Redesigning a nanobody against a PIN domain nuclease, step by step

The target is a PIN domain nuclease from the Bacteroidota/Chlorobiota group, a component of a toxin-antitoxin system.

Target sequence: MPFLLDTHTFIWFINGDPNLPKGVIKEIQSLKNQCFISIASIWEIAIKSKLGKLSFSGGFDKLEEFLTENQIEILPITFNHIQTLNELDFQHRDPFDRILIAQGISEKITILTMDQNFKLYNVTVLW

Starting nanobody, numbered sequentially along the chain: EVQLVESGGGVVQPGGSLRLSCVASRIKFSVAVLAWYRQTPGNQRDWLATINIFNDTSYADSVKGRFTVSRDNAKNTVYLQMNSLRPEDTALYYCRDERLGYWGQGTLVTVSS

Computed backbone of the complex, before any changes:
Amino acid sequence: MPFLLDTHTFIWFINGDPNLPKGVIKEIQSLKNQCFISIASIWEIAIKSKLGKLSFSGGFDKLEEFLTENQIEILPITFNHIQTLNELDFQHRDPFDRILIAQGISEKITILTMDQNFKLYNVTVLW
Amino acid sequence: EVQLVESGGGVVQPGGSLRLSCVASRIKFSVAVLAWYRQTPGNQRDWLATINIFNDTSYADSVKGRFTVSRDNAKNTVYLQMNSLRPEDTALYYCRDERLGYWGQGTLVTVSS
């Protein structure tokens, strides 16, 4: 089953944060599931890391190697994703969350997120 | 279900060395956090060492400097290199998927003259 990890879910997973529920960890670690991270999440991580607002083990330079070795695919942003984003109501304003929601709708992919704002949209979430 | 199988246990003299192996299956091994524990009869399982997904390691004070944990993701295997073994290291040794709490069956290490 394909899953799109939101930025916080991904960071919590690689840092071993206890806030990540065992049920979510099990889905990410399962051979039955394919995990994706948005290029938008990588962009968000780069910004927050440079601003000193985010740290994680291994540092940003190790991130691409980690994704490749662990078969976590980067989901690029397409024009269709932007078309979906342009149609979203402004129920909240975080631009990184909004593009993830648009990708989840457009690709029909379940998003692994604790953020209740995702439930305001026509996207499937799991937590 | 996740399956963990330890091996490499045996009998060794004080001061000797052993290398334990734990092979994992039915899991994305590279994203798992692995740990080694040991248990003597009548006691709780004691944590020894942990290795995370970036190969950062941590050790209990009782084994620091003598034991080394490592992993080979290509072989789905975590190792425990045990040096300068003492009689008090005699125990059943377990590997564990630390995040999900799955245990192996254990491998016996006996340190005796």

Every structure and every verdict on binding below is computed, drawn from a modelled interface rather than measured in a lab.

Step 1 is N55S/D97E, one change in CDR2 and one in CDR3. Consider the pair together: relative to the starting design, the predicted affinity of this binder for the target is raised. Position 55 has no steady contact with the target before or after. At 97, aspartate hydrogen-bonds to the target's Q29, while the longer glutamate only grazes it. Meanwhile the binder's R99 picks up a hydrogen bond to Q29, and S30 now rests against the target's N70. The gain may come from these neighbors, but the two changes can't be separated. Both are carried forward.

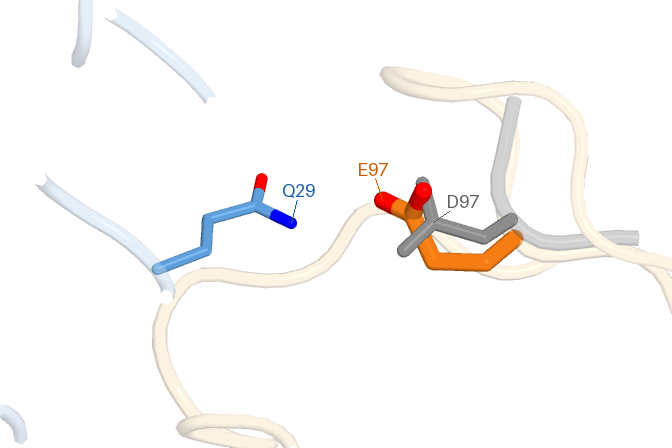
Close-up of D97E, with the old side chain in gray, the new one in orange and the target's Q29 in blue. Each close-up shows one of several predicted models, with close polar atoms joined by dashes; the discussion ignores those that don't recur across predictions.

Step 2 is K28S, in CDR1. In the event of this change, predicted affinity for the target will probably decrease, and by a wide margin. K28 is a busy residue: its side chain hydrogen-bonds to the backbone of the target's I28 and N33, its own backbone pairs with that of Q29, and it lies against Q29, S30 and L31. With serine, the model finds no placement it trusts. Serine is short and uncharged, so it probably can't reach what lysine reaches. K28 stays.

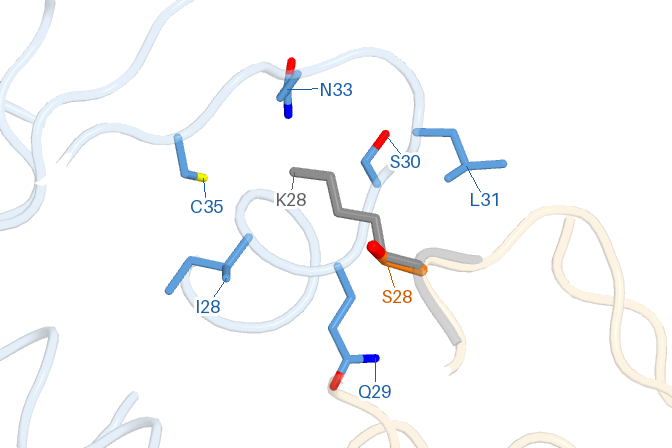
Close-up of K28S beside the target's I28, Q29, S30, L31, N33 and C35.

Step 3 is D56S, in CDR2. D56S: predicted binding deteriorates badly versus the best design so far. The contacts don't explain so large a drop, since D56 only brushes the target's S57 at this stage, yet the serine version has no dependable pose. The clearest chemical difference is the lost negative charge, which may matter here beyond direct contact. The aspartate is kept.

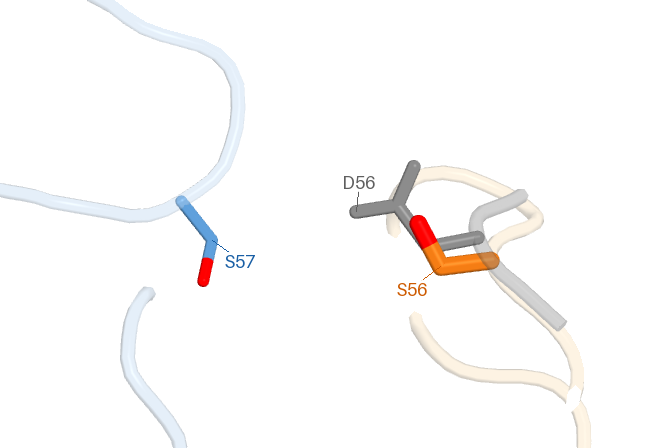
Close-up of D56S beside the target's S57.

Step 4 is I27Y/F54Y, with one tyrosine in CDR1 and the other in CDR2. Carrying both, the binder is predicted to attach to the target far less firmly. Before the change, I27 sits against the target's Q29, and F54 nestles among I14, S57, G58 and F66. Afterward, neither tyrosine has a position the model is sure of. F54Y adds a polar hydroxyl to a partly greasy site, and I27Y adds bulk as well, so either could be the trouble. The pair doesn't say which, and neither is carried forward.

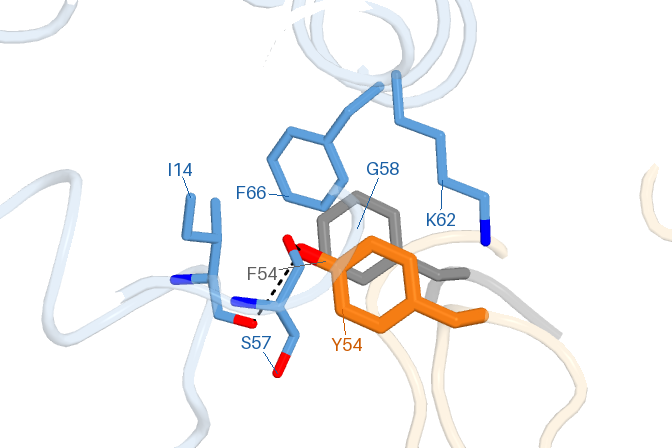
Close-up of F54Y beside the target's I14, S57, G58, K62 and F66.

Step 5 is L100Y, in CDR3. Swapped into the best design so far, the change is predicted to impair binding to the target severely. L100 lies against the target's K22, I25 and K26, a spot that offers one greasy side chain and the carbon stretches of two lysines. Tyrosine is bulkier and carries a hydroxyl, and the modelled interface doesn't hold together around it. A plausible reading is that the site suits a compact aliphatic side chain better than a large aromatic one. L100 remains.

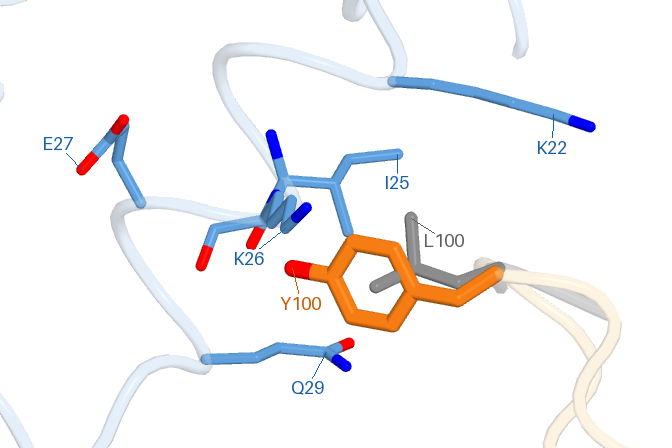
L100Y laid onto the earlier design's pose, beside the target's K22, I25, K26, E27 and Q29.

Step 6 is I53T, in CDR2. Consider this change: relative to the best design so far, the predicted affinity of the binder for the target is lowered a great deal. I53 presses against the target's I14 and F66, both hydrophobic. Threonine is smaller and more polar, so it likely offers these two partners less, and the model can't place the variant with any assurance. The isoleucine stays in the design.

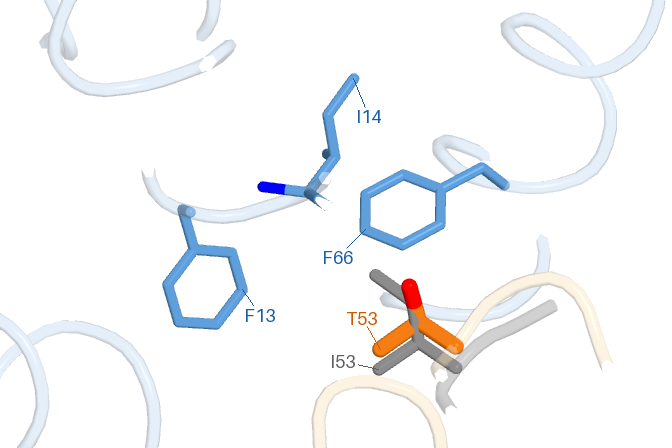
Close-up of I53T beside the target's F13, I14 and F66.

Step 7 is S30L, in CDR1. In the event of this change, predicted affinity for the target will probably decrease. S30 hydrogen-bonds to the backbone of the target's E69 and to N70, and also touches N70. Leucine still has a credible pose and rests against both E69 and N70, but the hydrogen bonds are gone. Extra greasy surface beside polar partners probably doesn't repay that loss. Serine is retained.

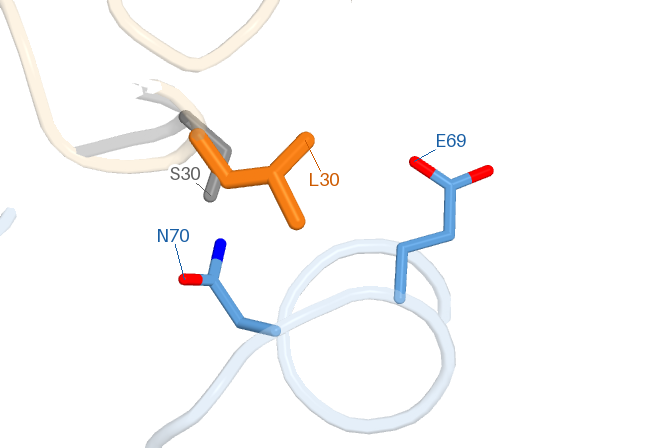
Close-up of S30L beside the target's E69 and N70.

Step 8 is R99K, in CDR3. R99K: predicted binding falls far below that of the best design so far. R99 hydrogen-bonds to the backbone of the target's F13 and to Q29, and lies along F13, I25 and Q29. Lysine keeps the positive charge, yet the model loses its grip on the complex. So charge alone doesn't seem to be enough, and arginine's larger, multi-pronged end group may be what counts. R99 stays.

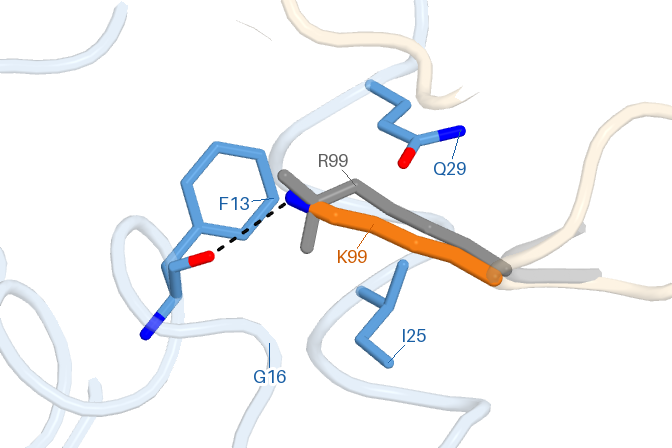
Close-up of R99K beside the target's F13, G16, I25 and Q29.

Step 9 is K28F/R99H, joining a CDR1 change to a CDR3 one. Carrying both, the binder is predicted to attach much less firmly to the target. The phenylalanine gives up the lysine's side-chain hydrogen bonds to the backbone of I28 and N33, and the histidine replaces an arginine that bonds to the backbone of F13 and to Q29. No trustworthy arrangement comes out of the model. Both positions lose reach or polarity, but the shared result can't be divided between them. Neither change is adopted.

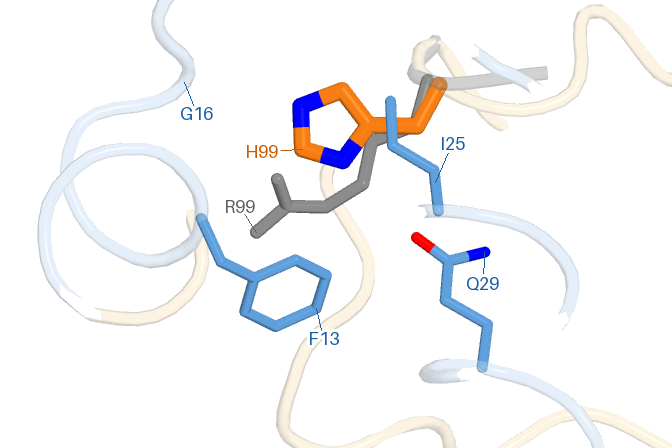
R99H laid onto the earlier design's pose, beside the target's F13, G16, I25 and Q29.

Step 10 is V31I/S55D, in CDR1 and CDR2. Swapped into the best design so far, the pair is predicted to leave binding to the target about the same. V31 touches the target's F13, Q29 and N70, and its backbone hydrogen-bonds to N70. Isoleucine, one carbon larger, keeps all of that and also reaches I28 and F66, while the binder's S30 loses its touch on N70. Position 55 has no steady contact with either residue. More contacts, then, don't bring a better prediction here. The best design so far keeps V31 and S55.

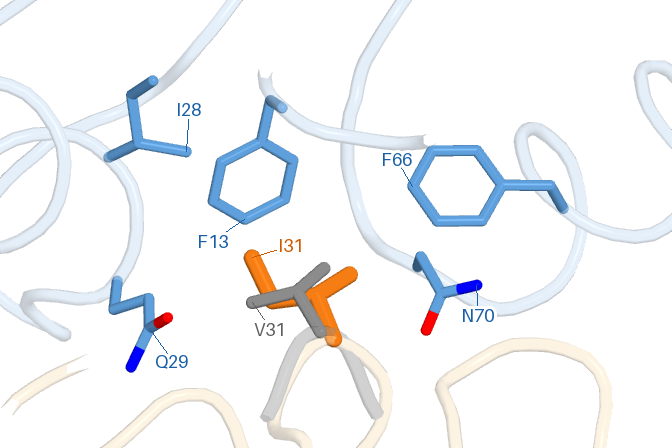
Close-up of V31I beside the target's F13, I28, Q29, F66 and N70.

Step 11 is V31I/R99N, in CDR1 and CDR3. Consider the two together: relative to the best design so far, the predicted affinity of the binder for the target is greatly lowered. The isoleucine has just appeared in a pair that held level, which makes the loss of R99 the likelier cause, though this step doesn't isolate it. Asparagine is polar but short and uncharged, so it probably can't stand in for arginine at F13, I25 and Q29. The model offers no firm pose, and both changes are dropped.

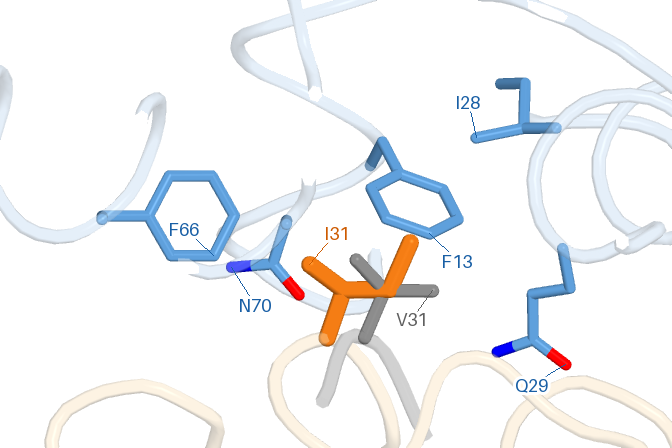
Close-up of V31I, from the pair with R99N, beside the target's F13, I28, Q29, F66 and N70.

Step 12 is E97R, in CDR3. In the event of this change, predicted affinity for the target will probably decrease sharply. E97 has only a slight touch on the target's Q29, too little to account for the size of the fall. What does change completely is the charge, from negative to positive, and that may upset the surroundings. The modelled complex is no longer reliable, and the glutamate stays.

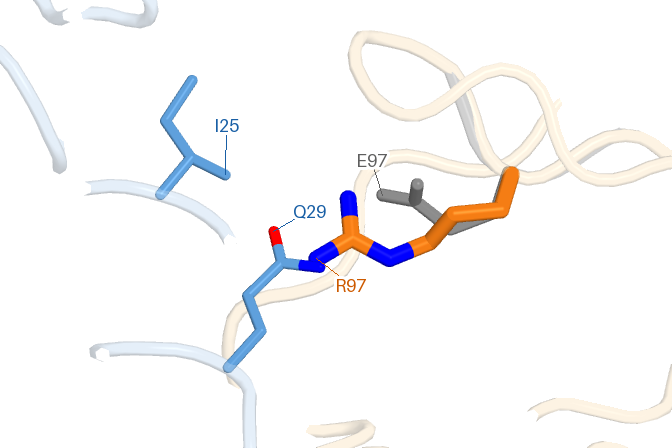
E97R laid onto the earlier design's pose, beside the target's I25 and Q29.

Step 13 is I27V/R99Y, in CDR1 and CDR3. I27V/R99Y: predicted binding deteriorates heavily versus the best design so far. Valine is a mild trim of the isoleucine that rests on the target's Q29. Tyrosine is the more drastic swap, putting an uncharged aromatic ring where arginine bonds to the backbone of F13 and to Q29. That may weigh more, but the pair leaves it unproven. The model can't settle the variant, and neither change goes forward.

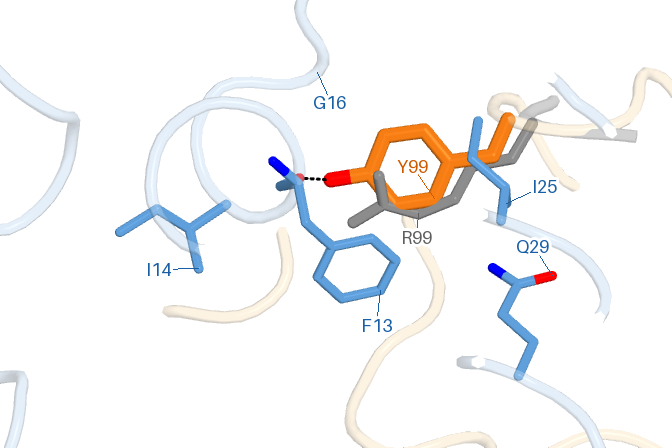
Close-up of R99Y beside the target's F13, I14, G16, I25 and Q29.

Step 14 is L100I, in CDR3. Carrying it, the binder is predicted to attach less firmly to the target. Isoleucine touches the same three target residues as leucine: K22, I25 and K26. The differences lie next door, where R99 loses its hydrogen bond to Q29 and its contact there, while E97 gains a hydrogen bond to the same residue. Isoleucine is as greasy as leucine but branches differently, so shape may matter at this spot. Leucine is kept.

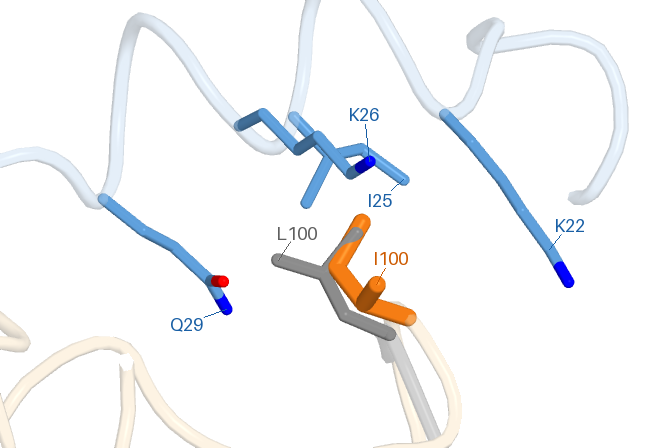
Close-up of L100I beside the target's K22, I25, K26 and Q29.

Step 15 is V33I, in CDR1. Swapped into the best design so far, this change is predicted to boost binding to the target. V33 has no steady contact with the target, and the slightly larger isoleucine manages only a faint touch on G16. That is thin evidence for the gain, and the contacts don't really explain it. I33 is carried forward.

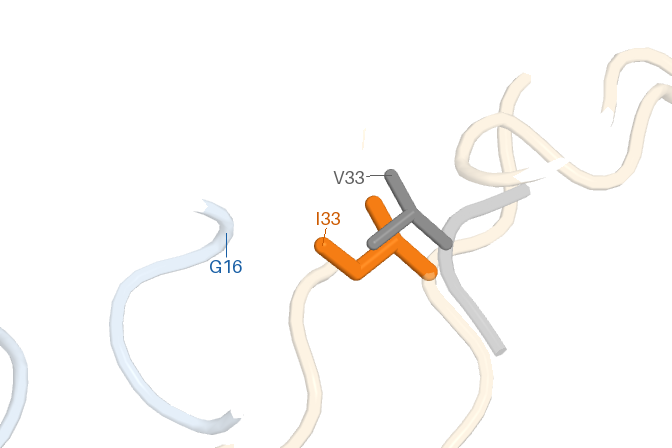
Close-up of V33I beside the target's G16.

Step 16 is R26N/A32L, both in CDR1. Consider the pair: relative to the best design so far, the predicted affinity of the binder for the target is raised by a large amount. Position 26 grazes the target's L31 before and after. At 32, alanine just reaches Q29, while leucine lies properly against it. E97 now hydrogen-bonds to Q29, and R99 gives up its own bond there. Leucine's added bulk is a reasonable explanation, but R26N came along too, so the credit stays shared. Both changes are carried forward.

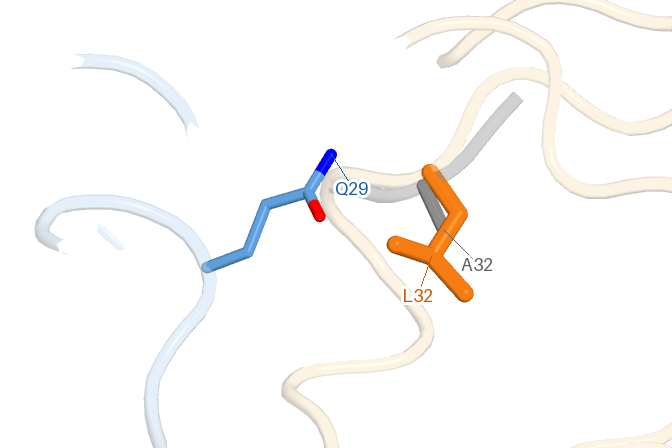
Close-up of A32L beside the target's Q29.

Step 17 is R99K again, now in the improved background. In the event of this change, predicted affinity for the target will probably decrease. This time the model does place the lysine, which still lies against the target's F13 and I25. Missing is the hydrogen bond to the backbone of F13, along with E97's bond to Q29. D56 gains a bond to the backbone of G58, which evidently doesn't make up the difference. Again, a positive charge alone seems a poor substitute for arginine. R99 stays.

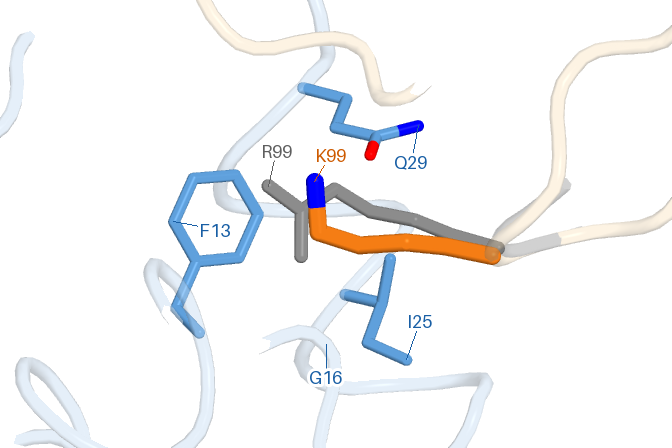
Close-up of R99K in the later design, beside the target's F13, G16, I25 and Q29.

Step 18 is V31I/R99L, in CDR1 and CDR3. V31I/R99L: predicted binding weakens versus the best design so far. Isoleucine touches the target's F13, I28 and F66 but lets go of Q29 and Q71. Leucine rests on F13, G16 and I25, yet it can't hydrogen-bond to the backbone of F13 through its side chain as arginine does. That lost bond is a likely contributor, though the two changes came together. Neither is kept.

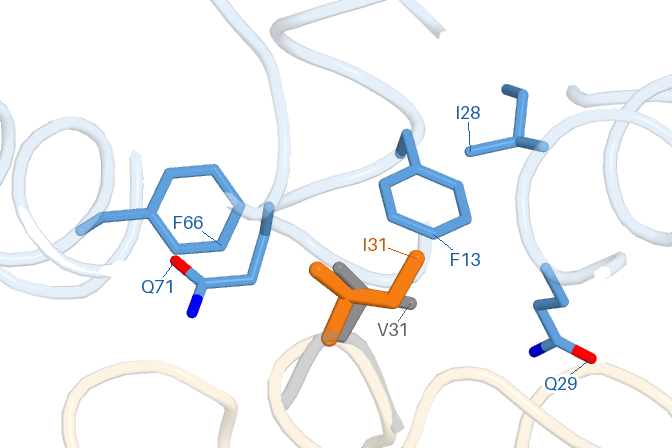
Close-up of V31I, from the pair with R99L, beside the target's F13, I28, Q29, F66 and Q71.

The overall best is therefore the design from step 16, which carries R26N, A32L, V33I, N55S and D97E and is predicted to bind far better than the starting design.

Final nanobody: EVQLVESGGGVVQPGGSLRLSCVASNIKFSVLILAWYRQTPGNQRDWLATINIFSDTSYADSVKGRFTVSRDNAKNTVYLQMNSLRPEDTALYYCREERLGYWGQGTLVTVSS

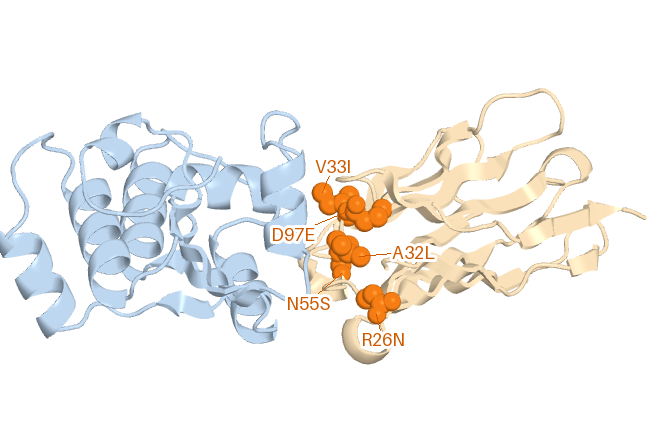
The whole final complex, with the target in pale blue, the binder in pale orange and the side chains that differ from the start as orange spheres.

What does this target want from a binder? The predictions favor a greasy core ringed by specific polar contacts. In CDR2, I53 meets I14 and F66, and trading it for the smaller, more polar threonine is costly. F54 sits close by, against I14, S57, G58 and K62. Tyrosine was tried there only alongside I27Y, so the case for phenylalanine is suggestive. In CDR3, position 100 favors leucine against K22, I25 and K26: tyrosine does far worse, and even isoleucine slips.

Among the polar positions, R99 stands out. Lysine lowers the prediction in both backgrounds, and histidine, asparagine, tyrosine and leucine all appear in pairs that lose. The side-chain hydrogen bond to the backbone of F13 is the likeliest reason. K28 is best left as a long, charged side chain that can reach the backbone of I28 and N33. Position 30 favors a small polar residue over leucine.

Acids are favored at 56 and 97. In the final model D56 bonds to S57 and forms a salt bridge with K62, while E97 bonds to Q29. Removing the charge at 56 or reversing it at 97 is predicted to hurt badly.

Some positions are more open. Position 31 seems to accept valine or isoleucine, and 55, which has no steady contact, seems to tolerate serine or aspartate. Isoleucine at 33 is favored over valine for reasons the contacts leave unclear. A larger aliphatic residue at 32, covering Q29, looks promising, but its benefit was never separated from that of R26N.

The things to avoid, then, are short or uncharged replacements at 28, any of the tested stand-ins for R99, polar trimming at 53, and the loss of negative charge at 56 or 97.